# A nanobody against a ketosteroid isomerase-like protein

The surface this nanobody covers is made up of two helical stretches, their adjoining loops and a few strand residues on a ketosteroid isomerase-like protein from Pseudomonadota. All structures here are computed, so every effect on binding is a prediction, not a measurement.

Target sequence: MTTLTMDVLNKIIDAFNAHDVDTLVDSFAEDGEFLLAAGPDIWGTRLKGKAAIREALTKRFATTPDIQWTEGKNWIIGDKALSEWRVTATQPNGDKLDLRGCDLWEFRGDKIVKKDTYYKQIVK

Starting nanobody: QVQLQESGGGLVQPGGSLRLSCAASGFTVGDDNMSWVRQAPGEGREWVSTIMAKGGTAYYADSVEGRFTIARDNVKNTLYLLMDSLKSDDTAVYYCARPALTRSGRRGMYWGQGTQVTVSS

Modelled complex:
């Protein structure tokens, strides 16, 4: 069983920036969860399992084809990780997304069990 | 090097149909996810449709689903948008788009000069 390493995490982050849905879905455990930054609940939107994650990621990259994460810094502590980054995108309605955010990751071996995403809130 | 040339726009009555074409050069149209976006006067660019490189799955904005069809011809290296049941709200400049890195190294979109679609009321 492969353990969580920086190479594992970097492969996943590279797959996000490449919009490589197949690699991303394969990186999740069968029971893995992806918690989106926005949604109706205190945790945002919860995507549970590979099928829901594939559908959401495919739609995300189809509708925001220029989305990118840059200026990343990553930390690993055992089976957990923290990523911080800058996300940029042109949203479907034409609005620009440009903010800093982070992910809290939990792994089982080299598979994602939870990816919990947070965005900075820009207030005018 | 990379070029996208849209054509097929024009004036059409409500309920009419048009086929937009996007001739691509400098890359193979089937190797990338390809999109149509549109911009009405005084508005930002609105995403319309994307066809995925892998599998050819198509996605549509709610406002056009059921009326528009995205397609590609890898032999002609051309992307299409088949537009049926056109409404005045569809009036816009339509752009064919692909992902690319910008000069700053960010993933952006390239698109051409666009083709005007006007649906007369």
């Amino acid at each position: 069983m492969t353990t969580l390493t920086m190479d594992v995490l970097n492969k996943i982050i590279d797959a996000f920036n490449a919009h490589d849905v197949d690699t991303l879905v394969d990186s999740f455990a069968e029971d893995g969860e992806f918690l989106l930054a926005a949604g109706p609940d205190i945790w945002g939107t919860r995507l549970k399992g590979k099928a829901a994650i594939r559908e959401a990621l495919t739609k995300r990259f189809a509708t925001t084809p220029d989305i990118q994460w840059t200026e990343g810094k990553n930390w690993i502590i055992g089976d957990k990780a923290l990523s911080e980054w800058r996300v940029t995108a042109t949203q479907p309605n034409g609005d620009k997304l440009d903010l800093r955010g982070c992910d809290l990751w939990e792994f089982r071996g080299d598979k994602i069990v939870k990816k919990d995403t947070y965005y900075k809130q820009i207030v005018k | 090097q990379v070029q996208l040339q849209e054509s097929g726009g024009g004036l059409v009555q409500p309920g009419g149909s048009l086929r937009l074409s996007c001739a691509a050069s400098g890359f193979t149209v089937g190797d990338d996810n390809m999109s149509w976006v549109r911009q009405a006067p005084g508005e930002g660019r609105e995403w319309v449709s994307t066809i995925m490189a892998k599998g050819g799955t198509a996605y549509y904005a709610d406002s056009v689903e059921g009326r528009f069809t995205i397609a590609r011809d890898n032999v002609k290296n051309t992307l299409y948008l088949l537009m049926d049941s056109l409404k005045s709200d569809d009036t816009a400049v339509y752009y064919c788009a692909r992902p690319a890195l910008t000069r700053s190294g960010r993933r952006g979109m390239y698109w051409g000069q666009g083709t005007q679609v006007t649906v007369s009321s």

Residues are numbered sequentially along each chain, not by an antibody scheme. Each variant is made from, and compared with, the working design, meaning the best so far.

## The CDR3 loop

Q: The binder's Met109, in CDR3, rests against target Pro65. What happens on changing methionine 109 to tryptophan?

A: The variant ranks far worse, and Met109 stays. No reliable bound arrangement emerges, so there are no new contacts to read. The rigid indole may be too large for a space that suits a flexible chain.

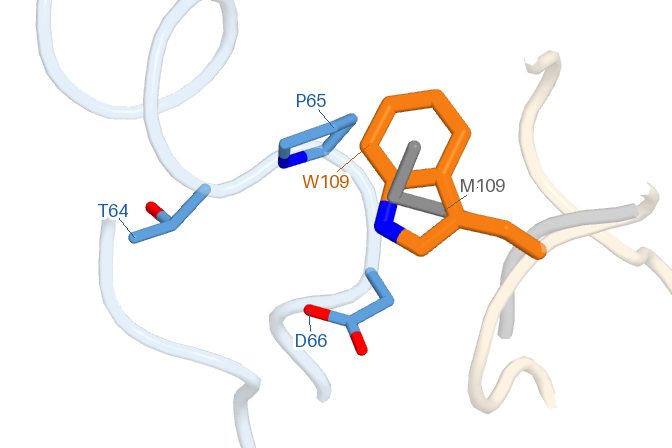
Methionine 109 to tryptophan, overlaid on the earlier pose, with the old side chain gray, the new one orange, and target Thr64, Pro65 and Asp66 blue. Here and below, any dashes link polar atoms that lie close in one sampled model; the discussion ignores those that don't recur across predictions.

Q: Next door, the binder's Gly108 only grazes target Asp66. How does glycine 108 to glutamine fare?

A: It is predicted to boost binding and joins the working design. Gln108 finds no lasting partner, but the binder's Pro99 now meets target Pro65, and its Leu101 meets target Ala18. Replacing a flexible glycine may settle the loop against the target.

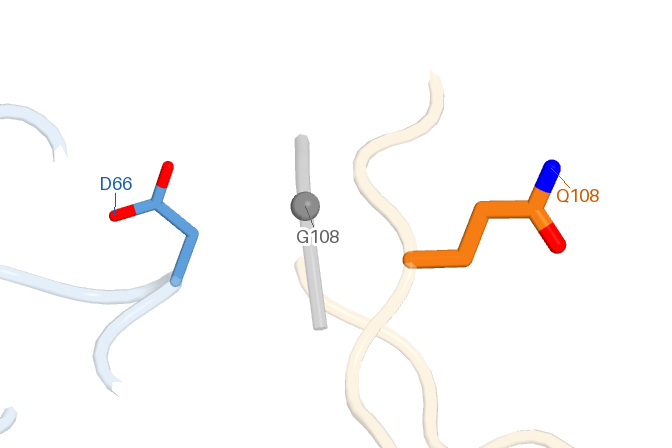
Glycine 108 to glutamine, with target Asp66.

## CDR2 and the helix around target Ala62

Q: Tyr59 of CDR2 lies across target Thr58, Lys59 and Ala62. What follows from tyrosine 59 to serine?

A: The modelled interaction gets weaker, so tyrosine is kept. Serine just brushes Thr58 and Ala62, and the binder shifts. Its Met52 trades target Thr58 for Phe61 and its Lys54 gains a salt bridge to target Asp20, but framework Arg45 and Trp47 lose backbone hydrogen bonds to target Gly94 and Pro92. The broad ring probably helps seat the binder on this helix.

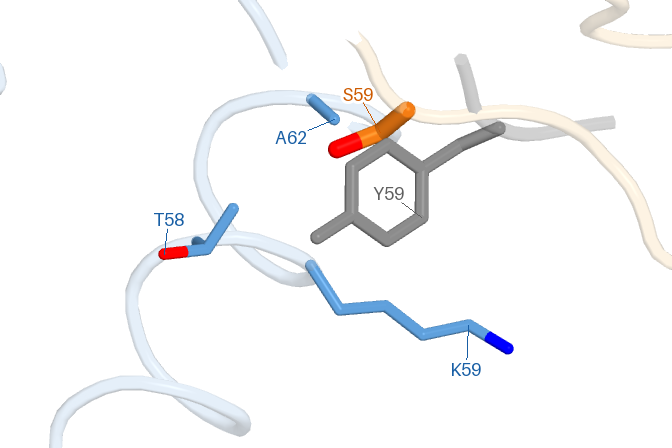
Tyrosine 59 to serine, with target Thr58, Lys59 and Ala62.

Q: Thr50, also in CDR2, touches target Ala62 and hydrogen-bonds to its backbone. What does threonine 50 to tryptophan do?

A: It comes out far behind in the prediction and is dropped. The binder can no longer be placed with confidence. Losing the hydroxyl and forcing a large ring into a close contact could both contribute.

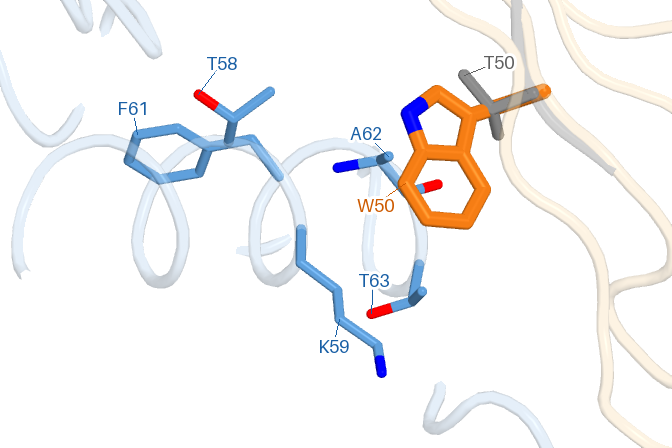
Threonine 50 to tryptophan, overlaid on the earlier pose, with target Thr58, Lys59, Phe61, Ala62 and Thr63.

## The target's Pro65 loop and neighbouring helix

Q: In the working design, the binder's Met109 contacts both target Pro65 and Asp66. What about methionine 109 to histidine?

A: This edit is predicted to diminish binding and is not kept. Histidine holds on to Asp66 but loses Pro65. A shorter, polar ring seems less able than methionine to cover proline's nonpolar surface.

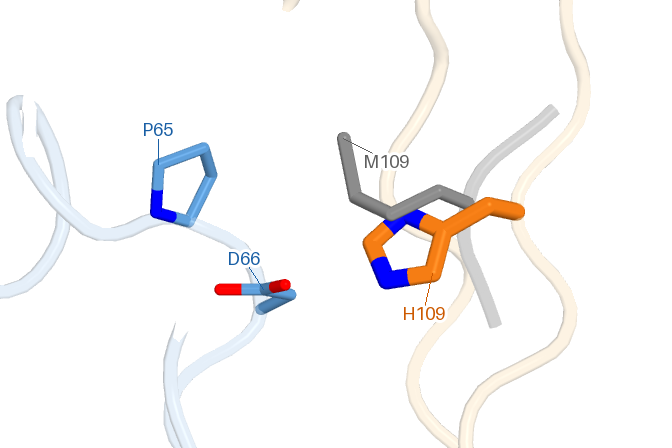
Methionine 109 to histidine, with target Pro65 and Asp66.

Q: Back in CDR2, Tyr59 spans target Thr58, Lys59 and Ala62. How does tyrosine 59 to isoleucine compare?

A: It ranks worse, and Tyr59 remains. Isoleucine sits against Thr58 and Ala62 but misses Lys59, as serine does. Hydrophobic character alone is apparently insufficient without the ring's reach.

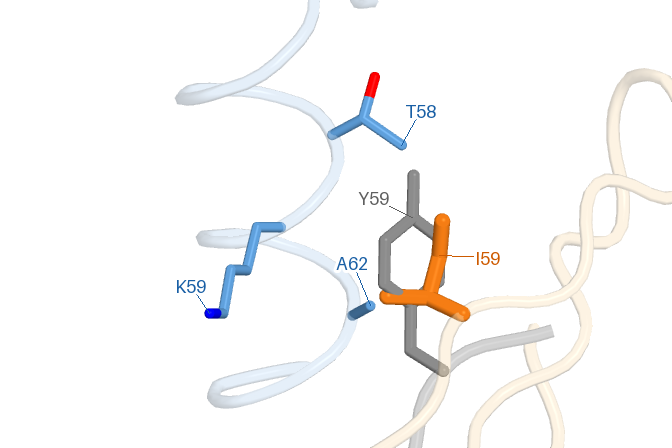
Tyrosine 59 to isoleucine, with target Thr58, Lys59 and Ala62.

## CDR3 from position 104 to 109

Q: The binder's Ser104 has no consistent contact with the target. What comes of serine 104 to arginine?

A: The modelled interaction gets much stronger, and Arg104 is carried forward. It has no consistent partner either, while the binder's Arg107 loses a hydrogen bond to target His19 and its contacts with Gln68. The contacts do not explain the gain.

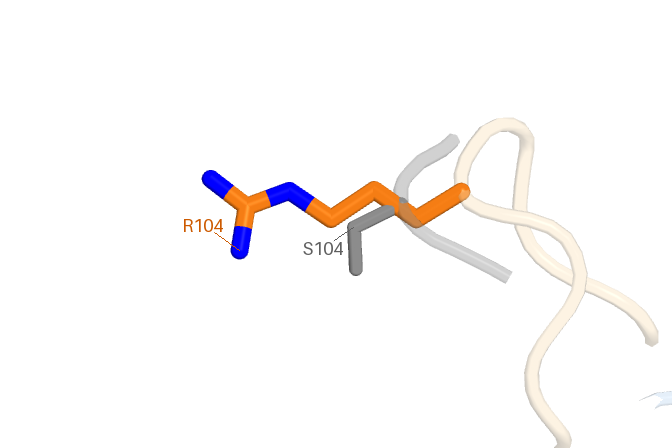
Serine 104 to arginine, with no target residue near enough to draw.

Q: The binder's Arg107 now leans on target Ala18 and His19 and hydrogen-bonds to the Ala18 backbone, while its Met109 covers target Pro65 and Asp66. What if arginine 107 to proline is paired with methionine 109 to phenylalanine?

A: The pair ranks far worse and is discarded. The binder moves, with Pro107 against target Gln68 and Phe109 still on Pro65 and Asp66. Proline may distort the loop, or the aromatic ring may fit poorly, but the two effects cannot be separated.

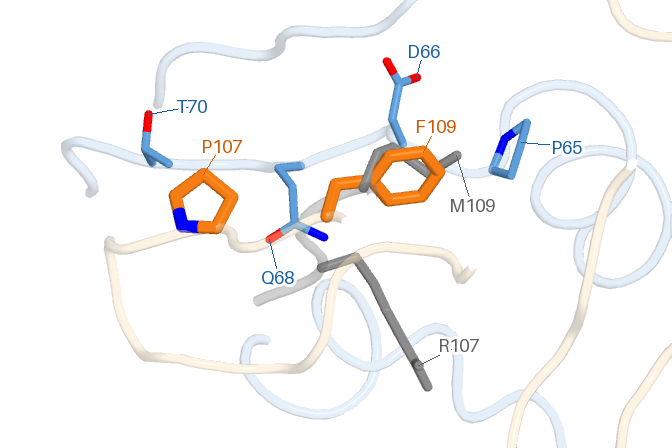
Arginine 107 to proline and methionine 109 to phenylalanine, with the old binder overlaid on the new pose beside target Pro65, Asp66, Gln68 and Thr70.

Q: Starting from the same contacts with target Ala18 and His19, what does arginine 107 to glycine do alone?

A: It comes out behind in the prediction, so arginine stays. Gly107 only skims target Gln68, and the pose changes. The binder's Leu101 and Arg103 pick up target His19 and Asp14, but its Met109 leaves Pro65. The long arginine side chain may help keep CDR3 in position.

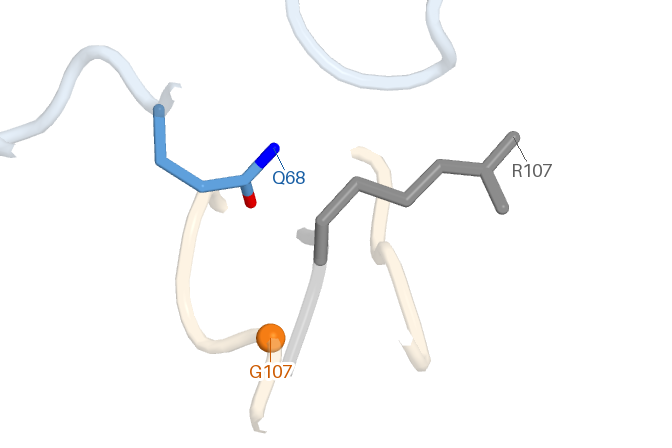
Arginine 107 to glycine, with the old binder overlaid on the new pose beside target Gln68.

## CDR3 opposite target Ala18 and Pro65

Q: The binder's Pro99 touches target Pro65, and its Leu101 touches target Ala18. How do proline 99 to leucine and leucine 101 to alanine fare together?

A: They come out ahead in the prediction, and both enter the working design. Leu99 settles against target His19, Ala101 has no stable contact, and framework Trp47 gains target Pro65. The binder's Arg107 gives up His19 and its hydrogen bond to Ala18. The new nonpolar packing may outweigh these losses, though neither edit can be credited alone.

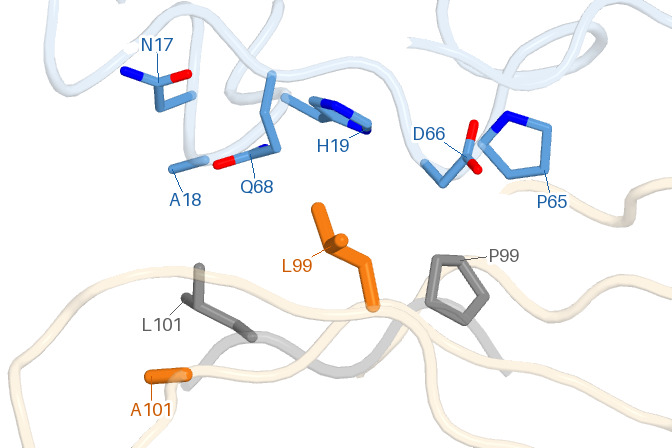
Proline 99 to leucine and leucine 101 to alanine, with target Asn17, Ala18, His19, Pro65, Asp66 and Gln68.

Q: With the binder's Leu99 against target His19, what is the effect of leucine 99 to isoleucine?

A: The edit is predicted to diminish binding sharply, and leucine is retained. Ile99 contacts target Pro65 instead of His19. The binder's Trp47 loses Pro65 and its Met109 loses Asp66, although its Arg106 gains target Asn17 and Gln68 and its Arg107 regains the Ala18 hydrogen bond. Branching nearer the backbone probably redirects the side chain and disturbs its neighbours.

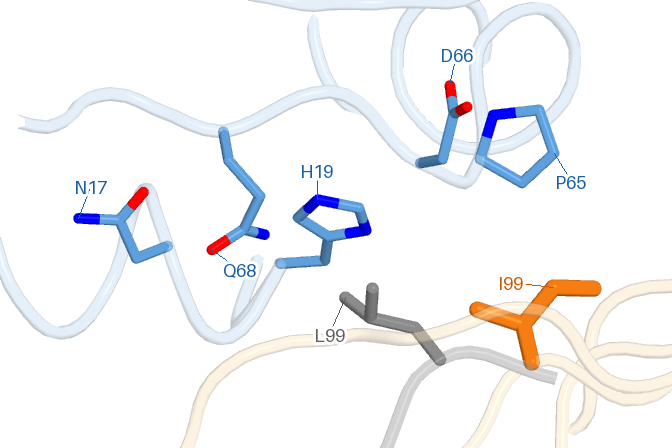
Leucine 99 to isoleucine, with target Asn17, His19, Pro65, Asp66 and Gln68.

Q: The binder's Arg107 rests on target Ala18, and its Met109 on Pro65 and Asp66. What results from arginine 107 to alanine plus methionine 109 to leucine?

A: The modelled interaction gets much weaker, and neither edit is kept. Ala107 forms a backbone-to-backbone hydrogen bond with target Asn17, while Leu109 retains only Asp66. Losing Pro65 echoes the histidine variant, but either edit could be responsible.

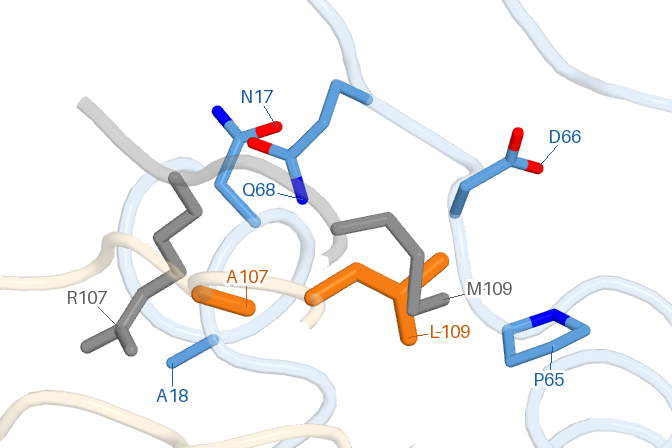
Arginine 107 to alanine and methionine 109 to leucine, with target Asn17, Ala18, Pro65, Asp66 and Gln68.

## CDR1 and CDR3

Q: Asn33 in CDR1 makes glancing contact with target His19. Where does asparagine 33 to histidine land?

A: It lands far behind in the prediction, leaving Asn33 in place. His33 likewise hardly reaches His19. The binder's Arg107 regains its hydrogen bond to target Ala18, and its Tyr59 loses target Lys59. These small changes do not clearly account for so large a drop.

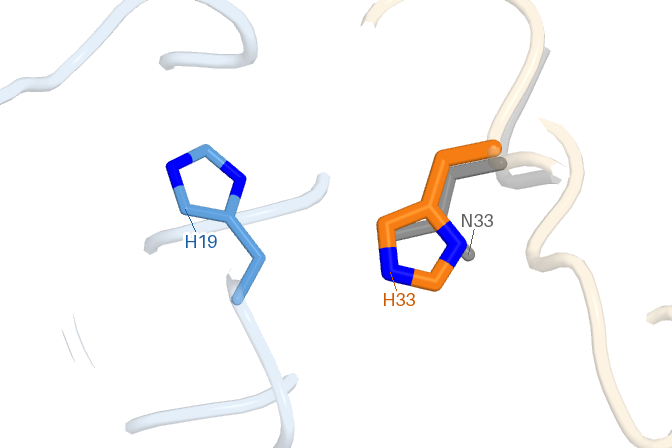
Asparagine 33 to histidine, with target His19.

Q: Ser35 in CDR1 sits against target Pro65, and Met109 in CDR3 against Pro65 and Asp66. What happens with serine 35 to tryptophan and methionine 109 to tyrosine?

A: This variant ranks far worse and is set aside. Trp35 still touches Pro65, whereas Tyr109 contacts only Asp66, hydrogen-bonding to its backbone. The binder's Trp47, Met52 and Tyr59 lose packing against target Ala62, Thr58 and Lys59, respectively. Extra bulk from either ring may lever the binder off the helix.

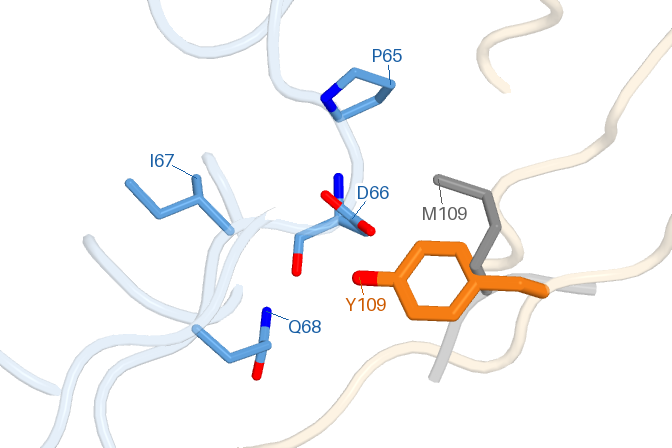
Methionine 109 to tyrosine, with target Pro65, Asp66, Ile67 and Gln68.

Q: Arg107 in CDR3 lies against target Ala18. What does arginine 107 to serine bring?

A: It is predicted to diminish binding greatly, so Arg107 stays. Serine hydrogen-bonds to the backbone of target Asn17 but no longer covers Ala18. As with glycine, a short residue seems unable to replace arginine's reach or charge.

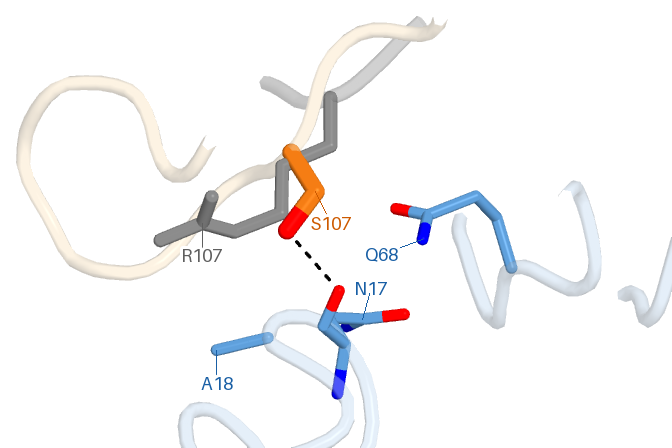
Arginine 107 to serine, with target Asn17, Ala18 and Gln68.

## The whole interface

The best design overall combines glycine 108 to glutamine, serine 104 to arginine, proline 99 to leucine and leucine 101 to alanine. It ranks far better than the start, and its interface is predicted with confidence.

Final nanobody: QVQLQESGGGLVQPGGSLRLSCAASGFTVGDDNMSWVRQAPGEGREWVSTIMAKGGTAYYADSVEGRFTIARDNVKNTLYLLMDSLKSDDTAVYYCARLAATRRGRRQMYWGQGTQVTVSS

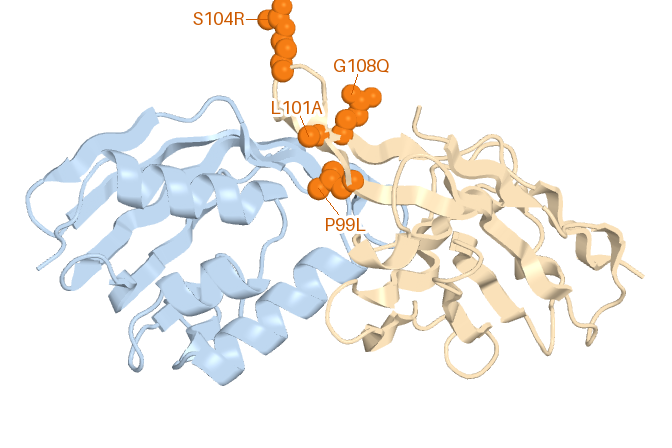
The final complex, with the target pale blue, the binder pale orange and the side chains that differ from the start as orange spheres.

Along the target helix bearing Ala62, the predictions favor a broad aromatic at binder position 59 and a small hydrogen-bonding threonine at 50. The binder's Trp47 and Met52 add packing, and its Lys54 forms a salt bridge with target Asp22, though no variant tests these three.

Across target Ala18, His19, Pro65 and Asp66, they favor leucine at binder position 99, a long arginine at 107 and a flexible methionine at 109. The binder's Gln108 and Arg104 are also favored despite lacking steady contacts.

The predictions argue against rings at binder positions 50 and 109, histidine at 33, isoleucine at 99 and shorter side chains at 59 or 107. Bulk at 35 is suspect, though tested only in a pair. A new hydrogen bond repeatedly fails to rescue variants that give up existing packing.